The target is a type II toxin-antitoxin system HicA family toxin: MGKHPDKHIRAALAYAERHGWAVVPSGKSAHAFCRLRCLQGHTEHQMSVWSTPRNPENHAKQIIRKVNECLPEQE

The starting nanobody, numbered sequentially along its chain like the target: QVQLVESGGGLVQSGDSLRLSCTASGRTDRIDIMGWYRQAPGKRRELVADIDDDGDTNYADSVKGRFTISRDNTKDTVYLQMNSLKPEDTAVYYCNAFSLHRPQPYWGKGTQVTVSS

This is the structural model for those sequences.
Amino acid sequence: MGKHPDKHIRAALAYAERHGWAVVPSGKSAHAFCRLRCLQGHTEHQMSVWSTPRNPENHAKQIIRKVNECLPEQE
Amino acid sequence: QVQLVESGGGLVQSGDSLRLSCTASGRTDRIDIMGWYRQAPGKRRELVADIDDDGDTNYADSVKGRFTISRDNTKDTVYLQMNSLKPEDTAVYYCNAFSLHRPQPYWGKGTQVTVSS
């Protein structure tokens, strides 16, 4: 997968990967750049990342908020 | 560096209310998301509520209708009004802040909320 064109979305995706999320191919959707899925197997913790969101900073905020719903367990 | 200071925790009875506050300080870019997380003994830290700089809120299902998050952007302060408290709400409550310019989370040290039956 290539880099997302928006710098805030690129930073949010890097944040997601550092915090236990996988950046995976979007599958069939031409409008999605990728999908995010948590690595803890929570099916409710996933979202699409759009290629050309209407407001990229707001989209980046939503990525962060979704990742923060599934913080890694502290052992 | 952003420093978060929580206040408002304490010991209350079931059915009571508490209001938590958290102020962000330090030299920062705009804080885009502020929120509250909690961790009970033996449990994972979980989201309670968050709010962005436009006032858009998100709540855990377990607190909807009982808790209200609000934010004063002029003071970089977030509030959590906790009504109808239950013993199950007992936890350490942590303030969280996030800036898109420096995309890493900032955490407070936490404030204890204890709800007795």
């Amino acid at each position: 997968m290539g880099k997302h064109p928006d710098k805030h979305i690129r930073a949010a995706l890097a944040y997601a990967e550092r915090h236990g999320w996988a950046v995976v191919p979007s599958g069939k959707s031409a409008h999605a750049f990728c999908r995010l899925r948590c690595l803890q197997g929570h099916t409710e913790h996933q979202m699409s990342v759009w290629s050309t969101p209407r407001n990229p900073e707001n989209h980046a905020k939503q990525i962060i908020r979704k990742v923060n719903e599934c913080l890694p367990e502290q052992e | 560096q952003v420093q978060l200071v929580e206040s408002g925790g304490g010991l209350v009875q079931s059915g009571d209310s508490l209001r938590l506050s958290c102020t962000a300080s330090g030299r920062t870019d705009r804080i885009d998301i502020m929120g509250w997380y909690r961790q009970a003994p033996g449990k994972r830290r979980e989201l309670v509520a968050d709010i962005d700089d436009d006032g858009d809120t998100n709540y855990a299902d377990s607190v909807k209708g009982r808790f209200t998050i609000s934010r004063d952007n002029t003071k970089d302060t977030v509030y959590l009004q906790m009504n109808s408290l239950k013993p199950e709400d007992t936890a350490v409550y942590y303030c969280n802040a996030f800036s898109l310019h420096r995309p890493q989370p900032y955490w407070g040290k936490g404030t204890q909320v204890t709800v007795s039956s």

Every structure described here, and every gain, loss or tie, is a computational estimate rather than a measurement.

## Variant 1: position 100

Leu100→Lys comes out behind the starting design, our reference, in the prediction. This CDR3 leucine packs against the target's Glu57, Ala60 and Lys61, whereas the lysine variant cannot be placed confidently. Perhaps losing a branched hydrophobic group and bringing positive charge near the target's Lys61 outweighs any attraction to Glu57.

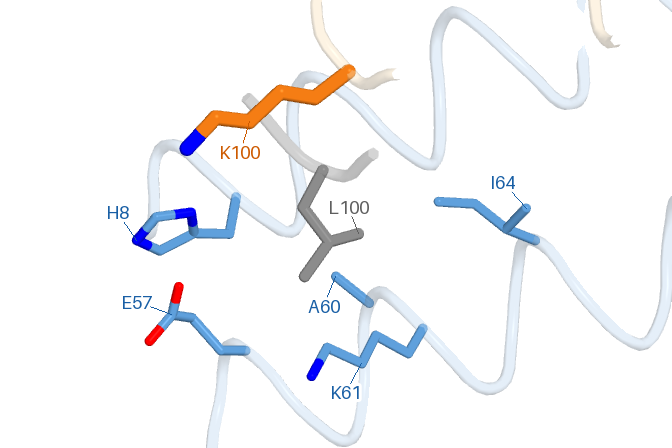
Leu100→Lys near target Glu57, Ala60 and Lys61, with the old side chain gray, the new one orange and target residues blue. Dashes in these pictures mark polar contacts in a single prediction; the text counts only contacts that most of the models share.

## Variant 2: CDR2 aspartates and position 98

Asp50→Glu + Asp52→Thr + Asp56→Met + Phe98→Tyr is computed to be unfavorable. In the reference, all three aspartates form salt bridges with the target's Arg65, Asp52 also reaches Lys61, and CDR3's Phe98 lies against target Tyr15 and Ile64. No reliable pose emerges. Removing acids opposite a basic helix is a plausible cause, though the changes cannot be separated.

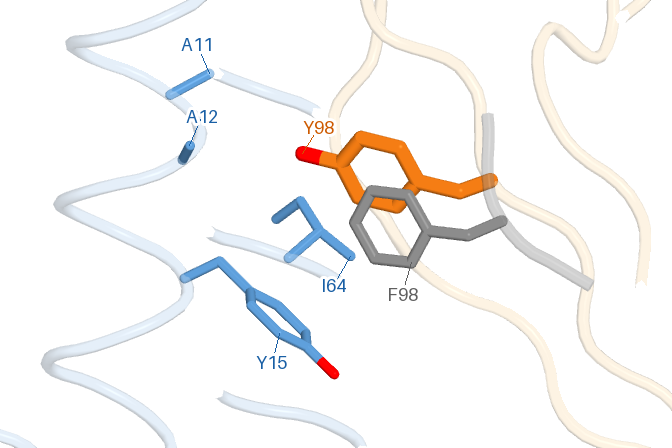
Phe98→Tyr beside target Tyr15 and Ile64.

## Variant 3: position 105

Pro105→Leu makes no real difference to the prediction and is not kept. The CDR3 proline rests on the target's Tyr15, while leucine only grazes Tyr15 and Leu71. Elsewhere, framework Tyr37 gains a hydrogen bond to the target's Asn68 backbone and binder Pro103 loses its backbone bond to Arg18, so gains and losses may cancel.

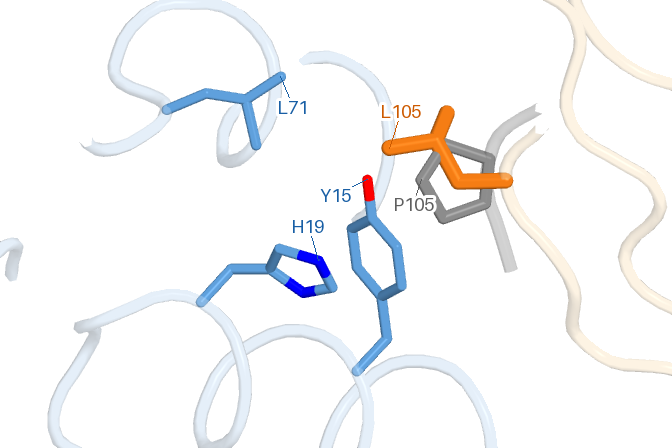
Pro105→Leu with target Tyr15, His19 and Leu71.

## Variant 4: positions 33, 98 and 105

Ile33→Lys + Phe98→Tyr + Pro105→Leu is expected to hurt. CDR1's Ile33 packs against the target's Lys61, Ile64 and Arg65, and the variant's placement is uncertain. Since Leu105 alone was neutral, suspicion falls on a lysine between two positive residues, or a new hydroxyl at 98 near target Ile64.

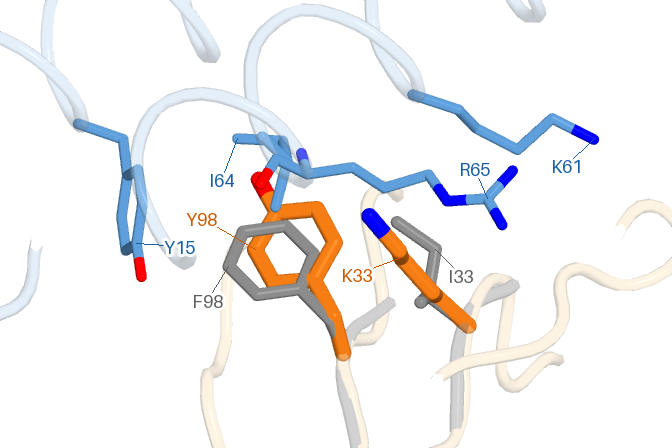
Ile33→Lys and Phe98→Tyr, laid onto the reference pose, with target Tyr15, Lys61, Ile64 and Arg65.

## Variant 5: positions 33, 51, 52 and 96

The prediction puts Ile33→Phe + Ile51→Lys + Asp52→Asn + Asn96→Leu behind, with no dependable complex. Binder residues 51 and 96 only brush the target, so the likelier liabilities are extra bulk at 33 and an amide at 52, which cannot form salt bridges with target Lys61 and Arg65.

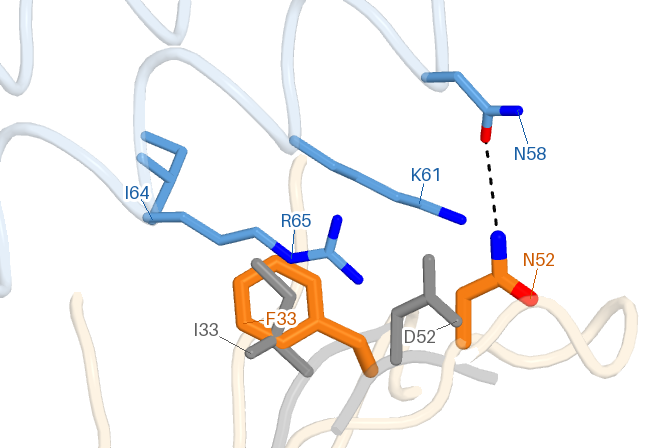
Ile33→Phe and Asp52→Asn near target Lys61, Ile64 and Arg65.

## Variant 6: position 105

Pro105→Gly comes out ahead in the prediction and becomes the reference. Glycine hardly reaches the target's Tyr15, but the whole nanobody shifts. Framework Tyr37 now hydrogen-bonds to target Asn68 and packs on Glu69, and framework Arg44 meets His42. In exchange, the binder's Arg30 and Asp54 lose their salt bridges to Glu57 and Lys61, respectively, and its Ile33 leaves Ile64. Replacing rigid proline may let CDR3 relax and the framework settle closer.

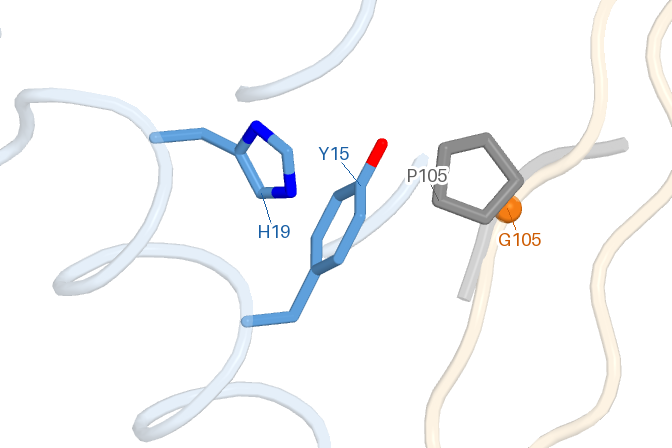
Pro105→Gly beside target Tyr15 and His19.

## Variant 7: positions 32, 33, 52 and 103

Asp32→Tyr + Ile33→Thr + Asp52→Leu + Pro103→Met is computed to be strongly unfavorable, and its pose is unresolved. It removes CDR1's Asp32 from awkward proximity to the target's Glu57, but also replaces Ile33 and Asp52, which hold Lys61 by packing and charge, and Pro103, which sits on Ala11. Weakening the hold on Lys61 could be the larger effect.

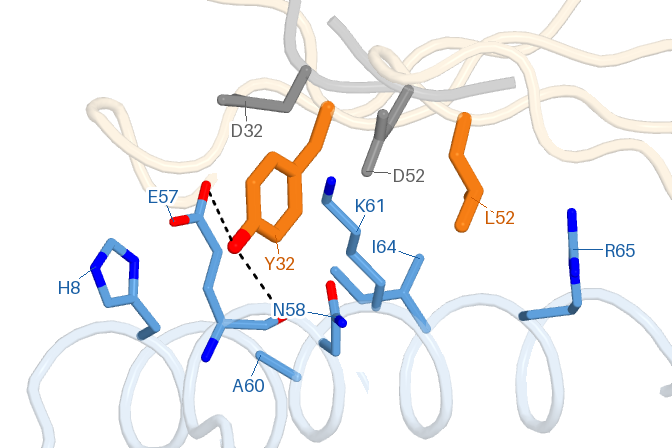
Asp32→Tyr and Asp52→Leu near target Glu57, Lys61 and Arg65.

## Variant 8: position 105

Gly105→Phe is expected to hurt badly. Glycine sits just within reach of the target's Tyr15; with phenylalanine, no convincing pose forms. Leucine was tolerated in the starting design, so an aromatic ring may be too large, or the shifted pose may depend on glycine's flexibility.

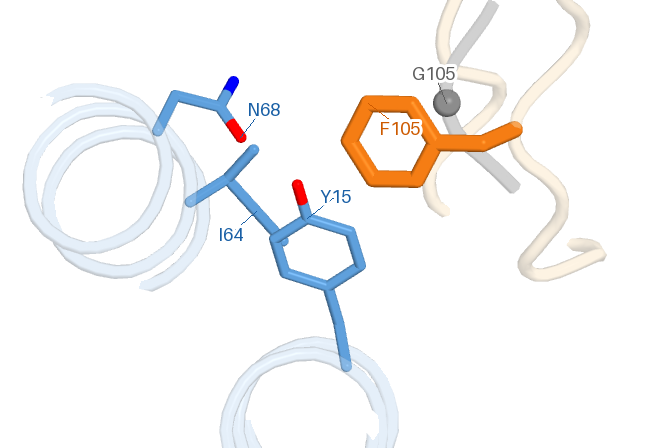
Gly105→Phe with target Tyr15, Ile64 and Asn68.

## Variant 9: positions 50, 96 and 105

Asp50→Glu + Asn96→Thr + Gly105→Leu falls far behind in the prediction and cannot be positioned reliably. The reference pairs Asp50 with the target's Arg65 and hydrogen-bonds Asn96 to Asn68. Glutamate keeps the charge but may overreach, and giving up Gly105 could undo the earlier gain.

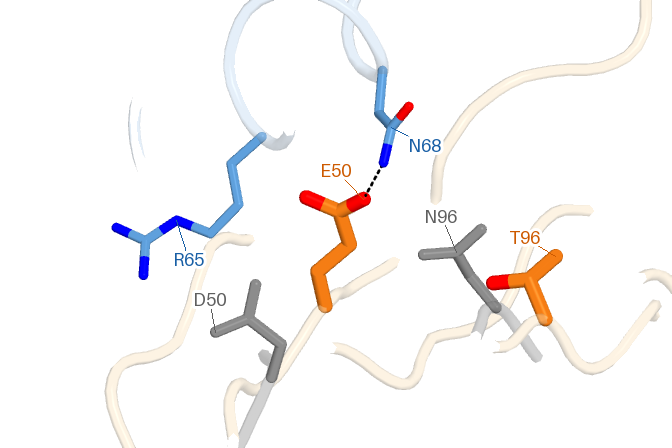
Asp50→Glu and Asn96→Thr opposite target Arg65 and Asn68.

## Variant 10: positions 33, 58, 98 and 105

For Ile33→Leu + Asn58→Ser + Phe98→Leu + Gly105→Leu, the computed effect is very unfavorable. The binder's residues 33, 58 and 98 had packed on target Lys61, Arg65 and the Tyr15/Ile64 patch, respectively. With no trustworthy pose, contacts cannot explain the drop, although Gly105 is again replaced.

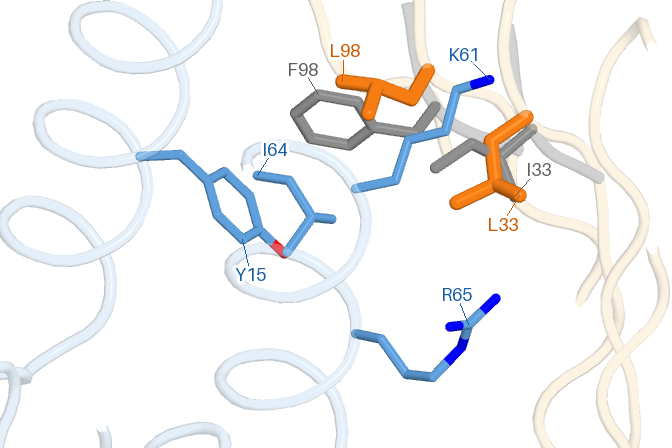
Phe98→Leu and Ile33→Leu with target Tyr15, Lys61, Ile64 and Arg65.

## Variant 11: CDR2 and CDR3

Asp52→Arg + Asp53→Glu + Phe98→His + Leu100→Pro comes out far behind, with no settled position in the prediction. Arginine reverses the charge that paired with the target's Lys61. Histidine brings polarity to Tyr15 and Ile64, and proline replaces a leucine packed on His8 and Lys61. Any of these could be costly.

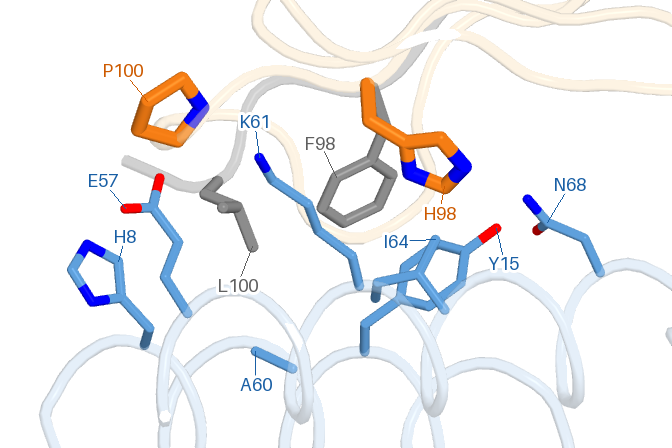
Leu100→Pro and Phe98→His, laid onto the reference pose, near target His8, Tyr15, Lys61 and Ile64.

## Variant 12: positions 56 and 103

Asp56→Ser + Pro103→Tyr is computed to be favorable, and both changes carry forward. Tyr103 keeps the packing on target Ala11 and the backbone hydrogen bond to Arg18, and also reaches Ile64. Position 56 has no stable contact before or after. Binder Asp32 moves away from the like-charged Glu57, while Asn96 and Leu100 let go of target Asn68 and His8. The added packing may help, but is not tested alone.

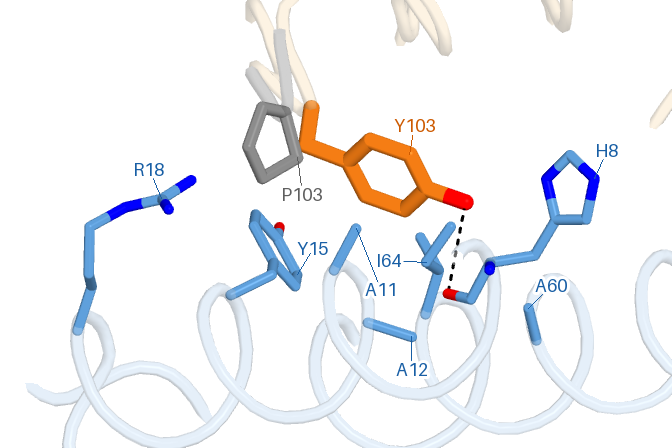
Pro103→Tyr with target Ala11, Arg18 and Ile64.

## Variant 13: positions 50, 52, 96 and 103

Asp50→Tyr + Asp52→Pro + Asn96→Arg + Tyr103→Gln is expected to hurt considerably. It removes the acids paired with the target's Arg65 and Lys61, adds positive charge near Asn68, and takes the ring off Ala11 and Ile64. The model finds no credible arrangement, plausibly because charge complementarity is gone.

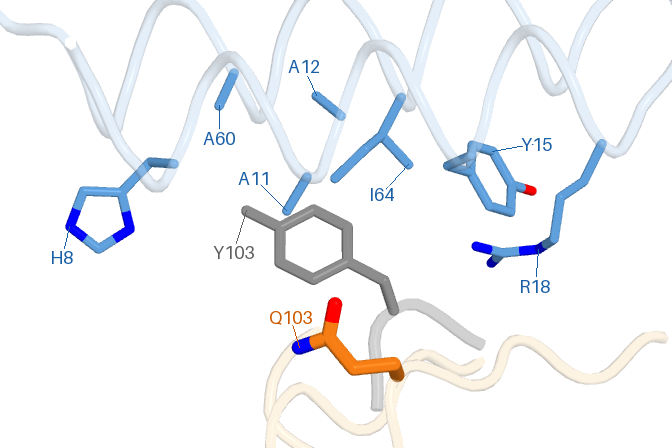
Tyr103→Gln, laid onto the reference pose, near target Ala11, Arg18 and Ile64.

## Variant 14: positions 58, 98 and 103

Asn58→Arg + Phe98→Leu + Tyr103→Arg comes out level in the prediction, so the reference stands. In a shifted pose, CDR2's Arg58 gains a salt bridge to target Glu69 and a hydrogen bond to the Arg65 backbone, but sits near Arg65's positive charge. Leu98 still covers target Tyr15 and Ile64 and adds Asn68, suggesting that aromaticity is optional. Arg103 trades Ile64 for Ala14 and keeps the backbone bond to Arg18. Lost framework contacts may offset the gains.

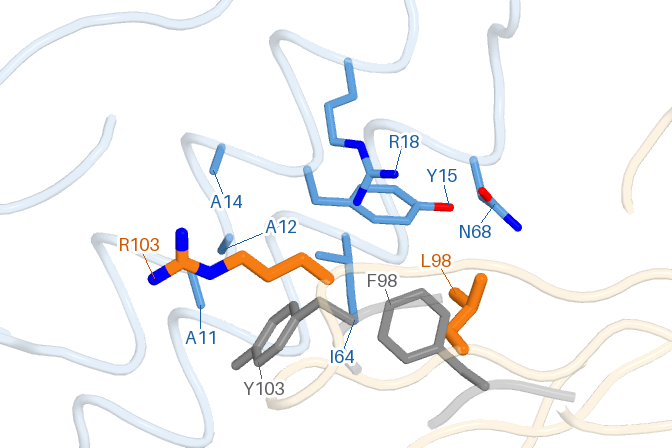
Tyr103→Arg and Phe98→Leu with target Ala11, Ala14, Tyr15, Arg18 and Ile64.

## Variant 15: positions 32, 58 and 103

Asp32→Phe + Asn58→Asp + Tyr103→Ala is expected to help and gives the new reference. Where Asp32 had no lasting contact, Phe32 packs against the target's His8, Glu57, Lys61 and Ile64. Asp58 adds a salt bridge to its packing on target Arg65. Ala103 gives up Ile64 but retains Ala11 and the Arg18 backbone bond.

The pose moves again: binder Ile33 regains Ile64, Arg44 loses target His42 and Glu44, and Asp52 and Asp54 approach the like-charged Glu57. The new ring and salt bridge probably outweigh these costs, though neither is isolated.

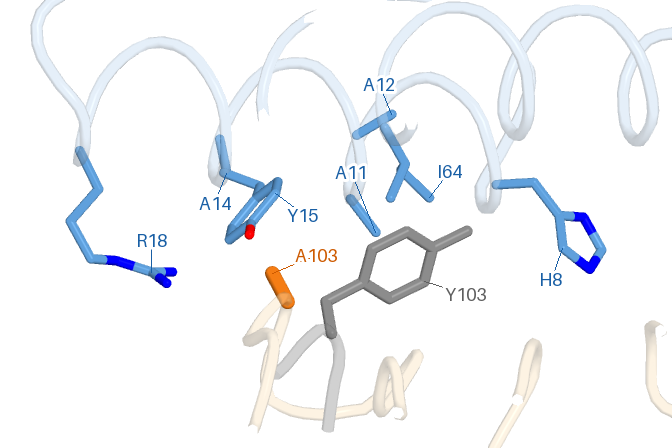
Tyr103→Ala near target Ala11, Arg18 and Ile64.

## Variant 16: positions 28, 33, 54 and 96

The prediction puts Thr28→Met + Ile33→Leu + Asp54→Arg + Asn96→Ser ahead, and all four changes are kept. At binder position 54, repulsion from the target's Glu57 becomes a salt bridge. Leu33 packs on Lys61 and Ile64 as isoleucine did, Ser96 gives up a hydrogen bond to Asn68, and position 28 still makes no steady contact. The charge reversal is the most natural explanation, but remains an inference.

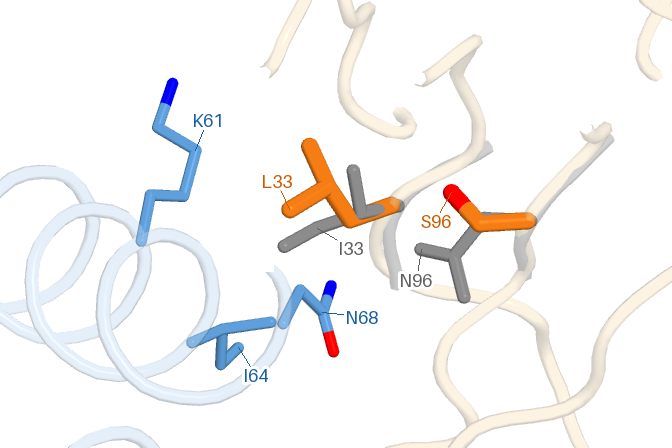
Ile33→Leu and Asn96→Ser with target Lys61, Ile64 and Asn68.

## Variant 17: positions 56, 100 and 105

Ser56→Asn + Leu100→Ile + Gly105→Tyr is computed to be highly unfavorable, leaving no well-defined complex. Ser56 only skims the target's Lys61, while Leu100 packs on His8 and Ala11 and could be sensitive to altered branching. Tyr105 is the stronger suspect, since phenylalanine alone was so costly there.

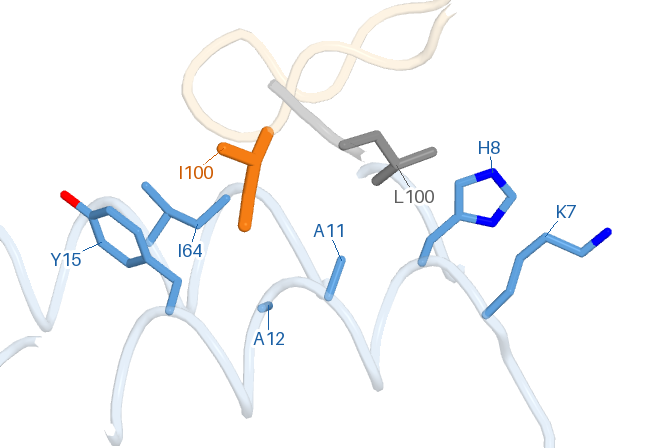
Leu100→Ile near target His8 and Ala11.

## What the target wants

The best design overall is variant 16, far ahead of the start in the prediction, with an interface modelled at moderate confidence: QVQLVESGGGLVQSGDSLRLSCTASGRMDRIFLMGWYRQAPGKRRELVADIDDRGSTDYADSVKGRFTISRDNTKDTVYLQMNSLKPEDTAVYYCSAFSLHRAQGYWGKGTQVTVSS

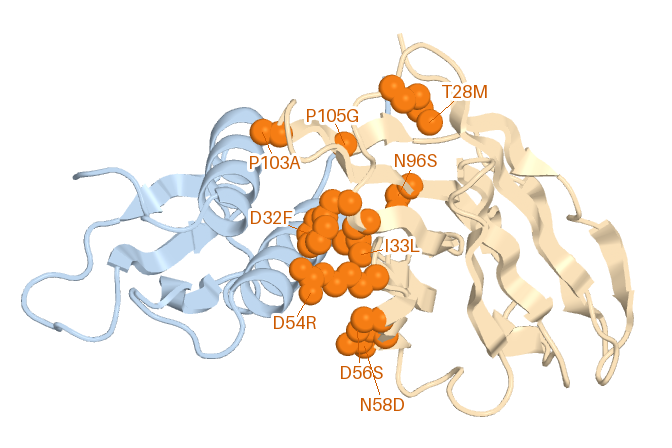
The final complex, with the target pale blue, the binder pale orange and side chains that differ from the start as orange spheres.

The predictions favor hydrophobic side chains against the target's helices: Phe32, leucine or isoleucine at 33, phenylalanine or possibly leucine at 98, and Leu100 together cover His8, Ala11, Tyr15, Lys61 and Ile64. Position 103 accepts varied side chains, as its bond to target Arg18 uses the backbone.

They also favor charges matched locally, with binder Asp50 and Asp58 facing Arg65, Asp52 facing Lys61, and Arg54 facing Glu57. Framework Tyr37, Leu47 and Trp107 extend the interface over target Arg65, Asn68, Glu69 and Leu71. Glycine is preferred at 105, the only gain traced to a single change.

The clearest things to avoid are an aromatic ring at 105 and lysine at 100. Every variant replacing Asp50 or Asp52 is also computed to be unfavorable, although always alongside other changes.